User: A proline juts from a loop beside a helical patch on the target, large ribosomal subunit protein uL11. What suits a minibinder there?
Target: MPKENIDALVSGGKATPAPPLGPALSPLGVNVVQVVKEINDKTAMFAGMEVPVKIVVDTDTKKFTVTVGTPPVTSMIKKEMKKEKLATVGEDKIRKSPGSITLEAVIKIAKSKDSIRGSMTSKVKQVLGTCQSGGVLVDEKSPKDVIREISEGKIKIE
Starting binder: GEDEEEEEEDREEMLEYMDEYLEIQENGEDSEELNEAFEEFVYGYISIREFLRRFREIMERRRQ

Backbone model:
């Protein structure tokens, strides 16, 4: 089989040819700088987050593809919080926690995490648990309250 | 602290030099000396800072 798979975790937009990425790629005969540049191009939107990437190299042709995976849940939450803060600049509404994200954003994050098998409700509760640990509100409510509403059937997941 | 900030600056400088190095390779202007320094960096035998220093020196000699 001429195709080789390299899995790596990179800082979005800031991958370099240094170890461990460079030594994994160099023996395969690909242009390491080109691969790293492609990784940075595809992960630029994830600046400030660690992003899993998969590089598939055809060792006969020296062609490669880069597939970007899903960032960690905590990183996605932080990005959504930053987006909400930017949208509310100039408003004088101050929350007691670091900020609030929407339930829609929580659901989107939960859908993007295909690595965990389980019901969509279970995935959403996991993301809400992470929000609770970080002091992040969901639709300006405590994540515990949102979890309760989901369990009571007041909020539909899907 | 200051060590973490210096590493971030070196990484940013490296990203700028990657574009220059790729252009040199595409034009066929890379030298054996430059490629050997890059290989040492790739395998971690020299730091980002040491590689960038050598890159600068090599490019300066070629412009003379």
């Amino acid at each position: 089989m001429p195709k080789e798979n390299i899995d790596a975790l990179v800082s979005g937009g800031k991958a370099t040819p240094a170890p461990p990425l460079g030594p994994a790629l160099s023996p395969l005969g690909v242009n390491v700088v080109q691969v790293v540049k492609e990784i940075n191009d595809k992960t630029a939107m994830f600046a400030g987050m660690e992003v899993p990437v998969k590089i598939v190299v055809d060792t006969d042709t020296k062609k490669f593809t880069v597939t970007v995976g899903t960032p960690p849940v905590t990183s996605m939450i932080k990005k959504e919080m930053k987006k909400e803060k930017l949208a509310t600049v100039g408003e004088d509404k101050i929350r007691k926690s670091p900020g609030s994200i929407t339930l829609e954003a929580v659901i989107k994050i939960a859908k993007s995490k295909d690595s965990i098998r389980g019901s969509m409700t279970s995935k959403v509760k996991q993301v809400l648990g992470t929000c609770q640990s970080g002091g992040v509100l969901v639709d300006e409510k405590s994540p515990k309250d949102v979890i309760r509403e989901i369990s009571e059937g007041k909020i539909k997941i899907e | 602290g200051e060590d973490e900030e210096e590493e971030e600056e070196d990484r940013e400088e490296m990203l700028e030099y990657m574009d220059e190095y790729l252009e040199i390779q595409e034009n066929g202007e890379d030298s054996e000396e430059l490629n050997e320094a890059f290989e040492e960096f790739v395998y971690g035998y020299i730091s980002i800072r040491e590689f960038l220093r050598r890159f600068r020196e090599i490019m300066e000699r070629r412009r003379q």

Model: Every structure and outcome here is computed, with no assay behind it. Initially, binder Met14, Met18, Phe38 and Phe41 surround that proline, target Pro17.

User: True or false: tyrosine in place of binder Arg11 and aspartate in place of Gln25 would boost affinity.

Model: False; predicted affinity goes down. Arg11 lay against target Lys14 and Thr16, and Gln25 hydrogen-bonded to target Asn31. The variant has no reliable pose, so the start remains the baseline.

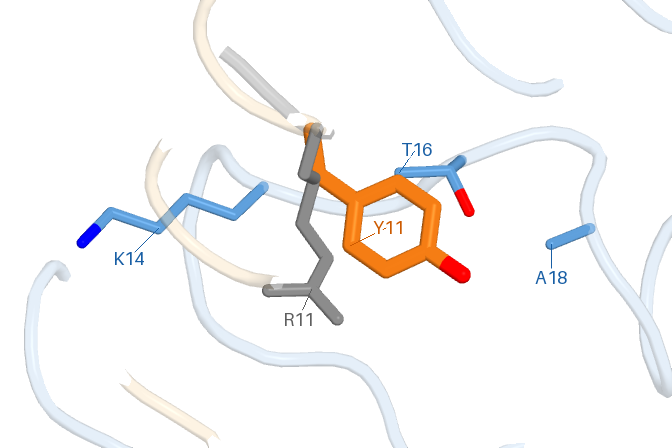
Tyrosine (orange) in place of Arg11 (gray), near target Lys14 and Thr16 (blue). Each close-up shows one of several predicted models, with close polar atoms joined by dashes; only those that persist from model to model count as bonds in the text.

User: Which direction does affinity move with leucine in place of Met14 and tyrosine in place of Leu15?

Model: Sharply upward in the prediction, making this the baseline. Binder position 14 shifts from target Pro17 to Thr16. Tyrosine keeps leucine's contact with target Lys14 and adds hydrogen bonds to the Lys14 and Ala15 backbone. These plausibly outweigh binder Glu12's lost salt bridge, though neither mutation is isolated.

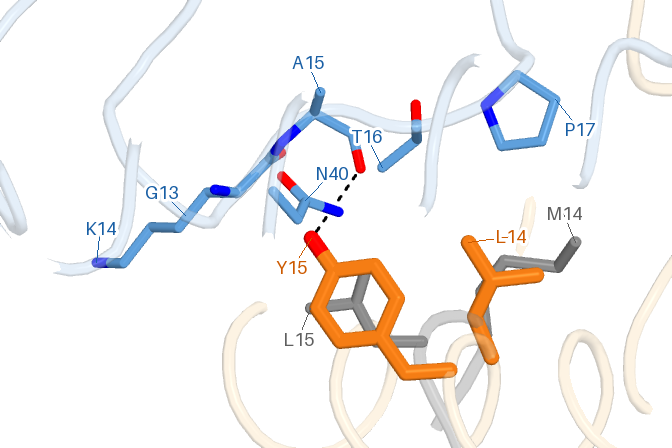
Leucine and tyrosine in place of Met14 and Leu15, near target Lys14, Ala15 and Thr16.

User: Say whether leucine in place of Phe41 and isoleucine in place of Val42 raise binding.

Model: They do, as modelled, and both are kept. Leu41 retains contact with target Pro17 and Ala18. Ile42 keeps target Gly22 and trades Pro23 for Pro17 and Val32, perhaps filling that hydrophobic patch better.

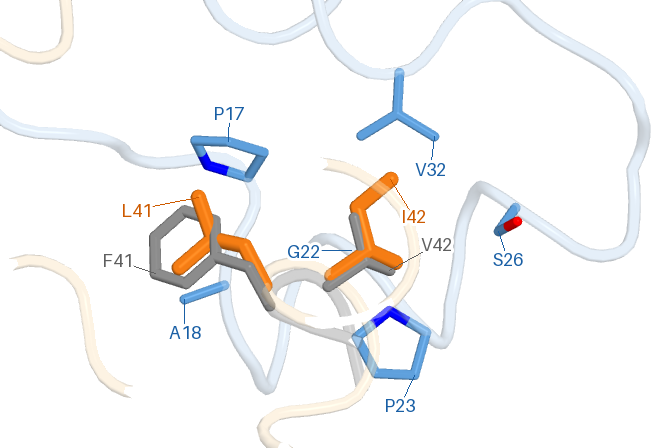
Leucine and isoleucine in place of Phe41 and Val42, near target Pro17 and Val32.

User: With phenylalanine in place of Tyr15 and alanine in place of Phe38, would binding suffer?

Model: Yes, predicted binding suffers greatly. Phe15 lacks the hydroxyl for bonding to the target backbone, and little Ala38 loses target Val33. Either could be responsible.

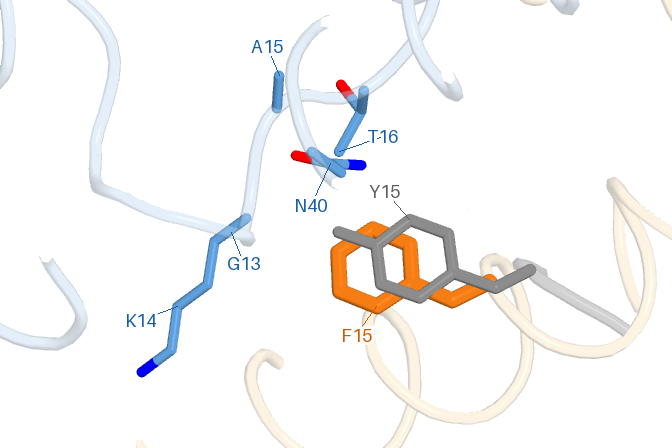
Phenylalanine in place of Tyr15, near target Lys14 and Ala15.

User: Do serine, histidine, alanine and histidine in place of Gly1, Tyr17, Glu40 and Tyr43 render the binder less effective?

Model: No; it is predicted to be about equally effective, and the baseline stays. The first three make no lasting target contact. His43 only grazes target Pro23 and Ser26, suggesting that tyrosine's packing and hydrogen bond there are dispensable.

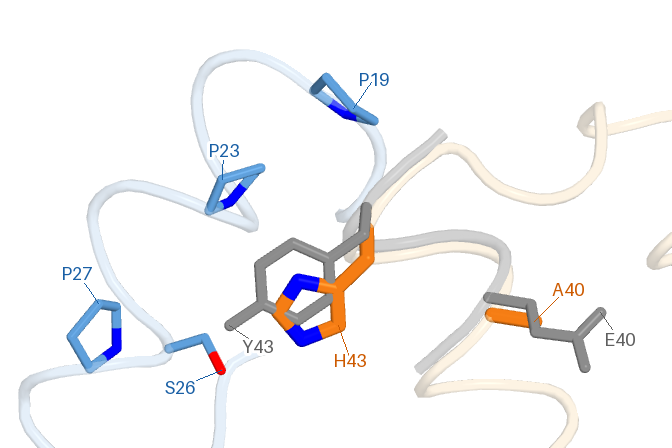
Alanine and histidine in place of Glu40 and Tyr43, near target Pro23 and Ser26.

User: What do alanines in place of Glu4 and Glu7, tyrosine in place of Ile42 and arginine in place of Glu60 do to affinity?

Model: They raise predicted affinity, and all join the baseline. Only Tyr42 touches the target, its larger ring adding Val33, while binder Leu41 loosens and Tyr43 loses its hydrogen bond. The distant charge changes may also contribute.

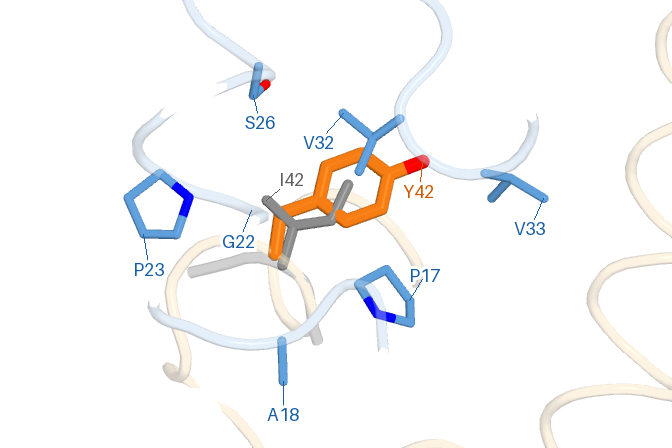
Tyrosine in place of Ile42, near target Pro17, Val32 and Val33.

User: True or false: serine in place of Gly1, arginines in place of Glu9 and Glu36, and isoleucine in place of Tyr42 would boost affinity.

Model: False; computed affinity stays about level, and the baseline stands. Ile42 gives up target Val33, possibly offset as binder Leu41 regains target Ala18 and binder Tyr43 its hydrogen bond. The other mutations lie outside the interface.

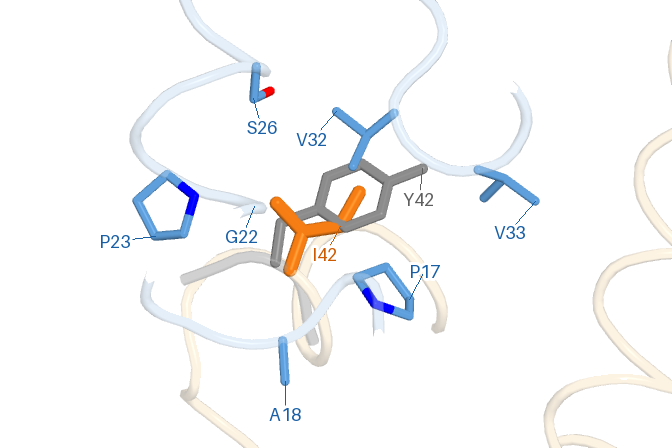
Isoleucine in place of Tyr42, near target Ala18 and Val33.

User: Which way does affinity move with valines in place of Leu14 and Leu41, and phenylalanines in place of Tyr15 and Tyr42?

Model: Steeply downward, by prediction. Phe42 keeps tyrosine's contacts and position 41 stays peripheral, so the likelier causes are Phe15 losing the backbone bonds and the shorter Val14 losing target Thr16.

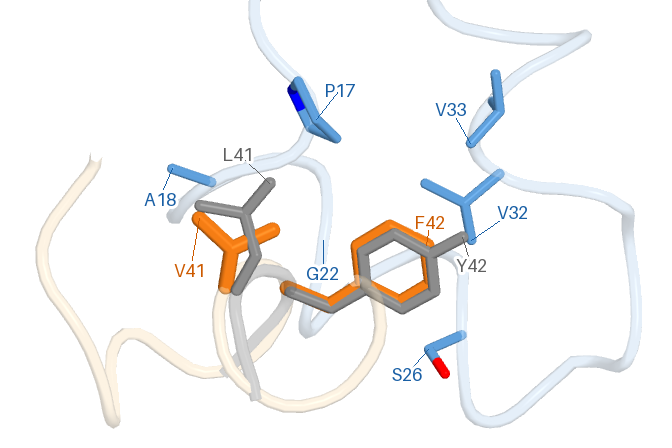
Valine and phenylalanine in place of Leu41 and Tyr42, near target Pro17 and Ala18.

User: Say whether aspartate, arginine, alanine and phenylalanine in place of Arg11, Tyr15, Gln25 and Tyr42 raise binding.

Model: They don't; predicted binding falls steeply. No dependable pose emerges this round. Removing the side chains that hydrogen-bonded to target Lys14, Ala15 and Asn31 may be why.

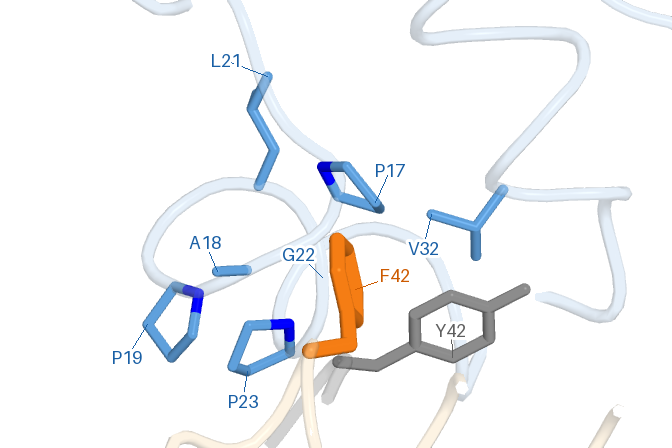
Phenylalanine in place of Tyr42, overlaid on the earlier pose near target Pro17 and Val32.

User: With phenylalanine in place of Leu14, serines in place of Leu22 and Gln25, and tryptophan in place of Phe38, would binding suffer?

Model: Yes, modelled binding suffers badly, and the binder's placement becomes uncertain. Leu22 covered target Val33, Gln34 and Lys37, and Gln25 reached target Asn31. Serines are probably too short for either job, and the bigger rings may crowd the interface.

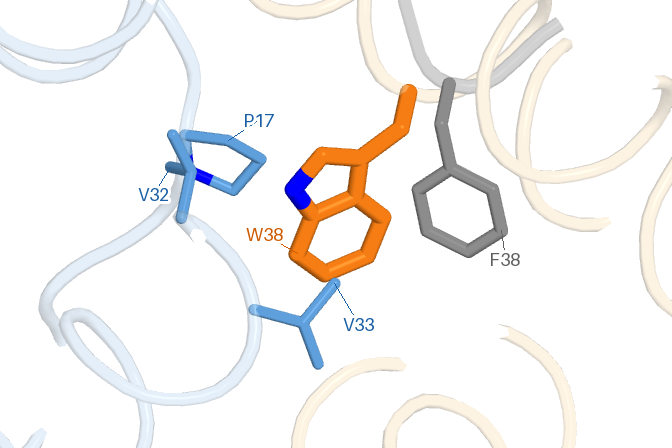
Tryptophan in place of Phe38, near target Pro17 and Val33.

User: Do leucine, aspartate, isoleucine and histidine in place of Tyr15, Glu39, Tyr42 and Tyr43 make the binder less effective?

Model: Yes, less effective in the prediction. His43 hydrogen-bonds to target Ser26, which Asp39 no longer brushes. It probably matters more that Leu15 merely skims the target loop and Ile42 loses target Val33.

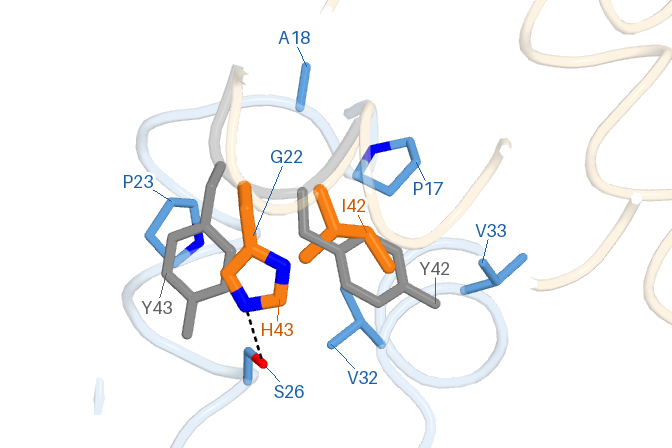
Isoleucine and histidine in place of Tyr42 and Tyr43, near target Ser26 and Val33.

User: What do arginine in place of Glu20 and isoleucine in place of Tyr42 do to affinity?

Model: They greatly reduce predicted affinity. Ile42 again loses target Val33, but an earlier round tolerated that, and binder position 20 has no stable target contact before or after. The contacts don't explain so large a drop.

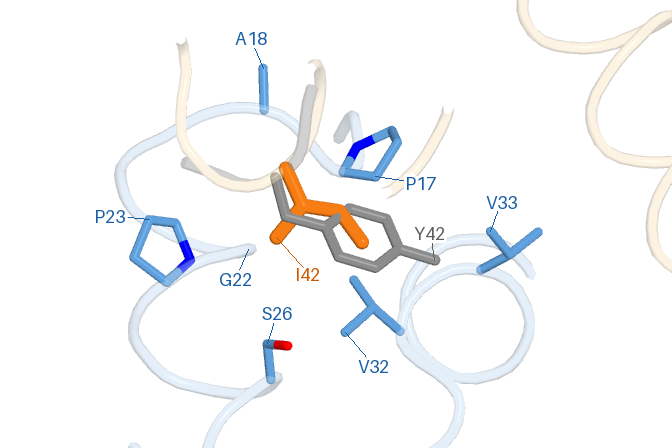
Isoleucine in place of Tyr42, near target Val32 and Val33.

User: True or false: aspartate, leucine, serine and methionine in place of Arg11, Tyr15, Gln25 and Tyr42 would boost affinity.

Model: False; expected affinity plunges. The old residues held the target loop and Asn31, so several anchors may go at once, but there is no trustworthy pose to inspect.

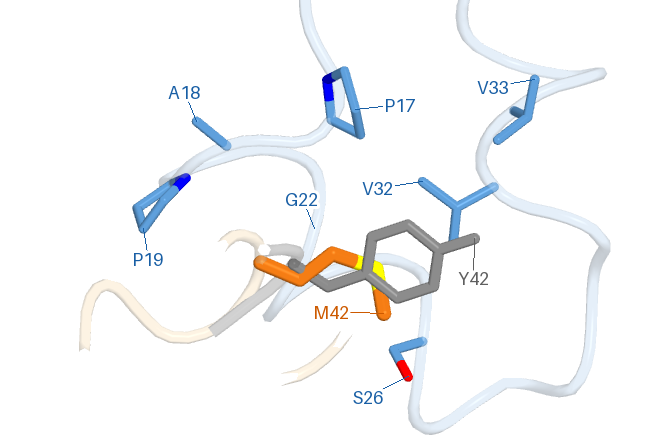
Methionine in place of Tyr42, near target Pro17 and Val32.

User: Where does affinity go with glutamine, leucine, leucine and isoleucine in place of Leu14, Met18, Tyr42 and Tyr43?

Model: Far downward, as computed, with no settled pose. Met18 spanned target Pro17, Val33 and Val36, and Tyr42 shared the first two. Shorter leucines may fail to cover that hydrophobic surface, though no mutation can be singled out.

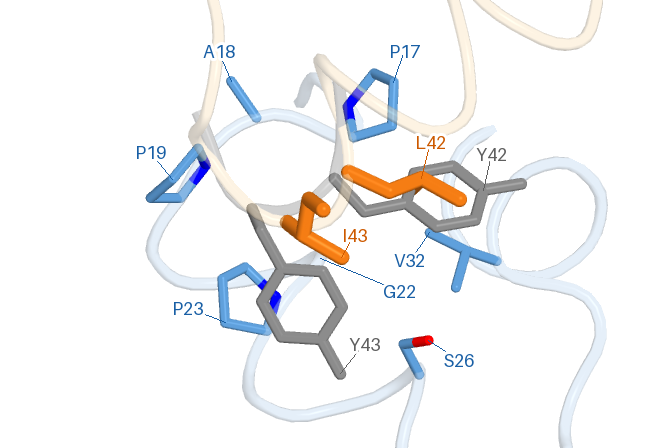
Leucine and isoleucine in place of Tyr42 and Tyr43, near target Pro17 and Pro23.

User: Say whether tyrosine in place of Leu14 and valine in place of Tyr15 raise binding.

Model: They don't; modelled binding drops sharply. Tyr14 adds target Pro17 to its contact with Thr16, but Val15 loses the backbone bonds, the pose shifts, and binder Met18 leaves target Pro17 and Val36. A tyrosine next door appears to be no substitute.

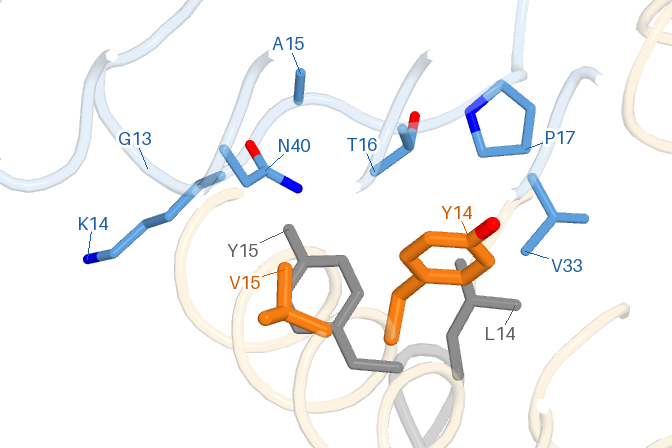
Tyrosine and valine in place of Leu14 and Tyr15, near target Lys14, Thr16 and Pro17.

User: With leucine, tryptophan, methionine and glutamine in place of Tyr15, Phe38, Tyr42 and Tyr43, would binding suffer?

Model: Yes, predicted binding suffers heavily. Trp38 gains target Pro17, Gln43 bonds to target Ser26, and binder Glu8 and Glu12 form salt bridges with target Lys14. These apparently cannot offset Leu15 losing the backbone bonds and Met42 losing target Gly22 and Val33.

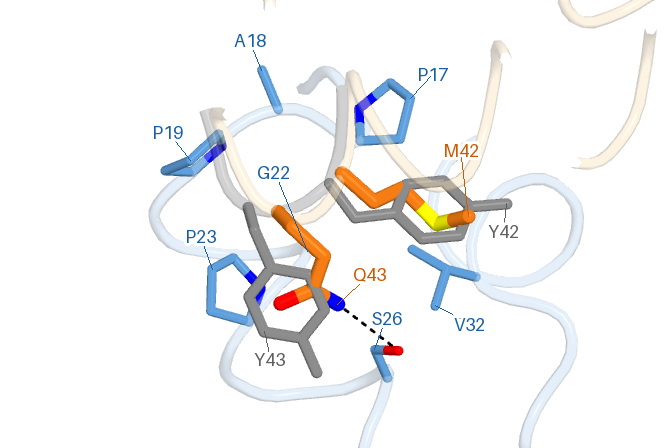
Methionine and glutamine in place of Tyr42 and Tyr43, near target Gly22 and Ser26.

User: Which design comes out best?

Model: The one combining the mutations of rounds two, three and six, predicted to bind far better than the start: GEDAEEAEEDREELYEYMDEYLEIQENGEDSEELNEAFEELYYGYISIREFLRRFREIMRRRRQ

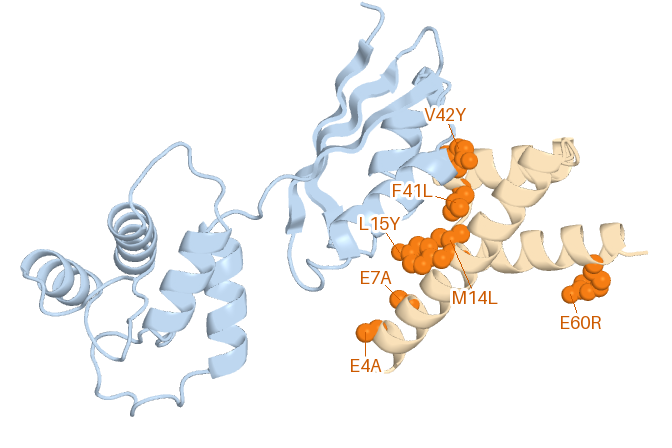
The final complex, with the target pale blue, the binder pale orange and mutated side chains as orange spheres.

User: What does this target want from a binder?

Model: The predictions favor tyrosine at binder position 15, bonding to the target loop's backbone, with Leu14 beside it against target Thr16. Every variant replacing that tyrosine fares worse, although each carries other mutations too.

They also favor hydrophobic cover over target Pro17, Val32 and Val33, shared among binder Met18, Leu22, Phe38 and Tyr42. Isoleucine at 42 gives mixed results, and position 43 seems to tolerate histidine. At the edges, binder Arg11 rests on the target loop, Asp19 pairs with target Lys37, and Gln25 bonds to target Asn31.

The predictions argue against shrinking the central hydrophobic side chains, or trading the backbone bonds for salt bridges to target Lys14. Binder Gln25 also seems best left alone, since every combination that replaces it loses a reliable pose.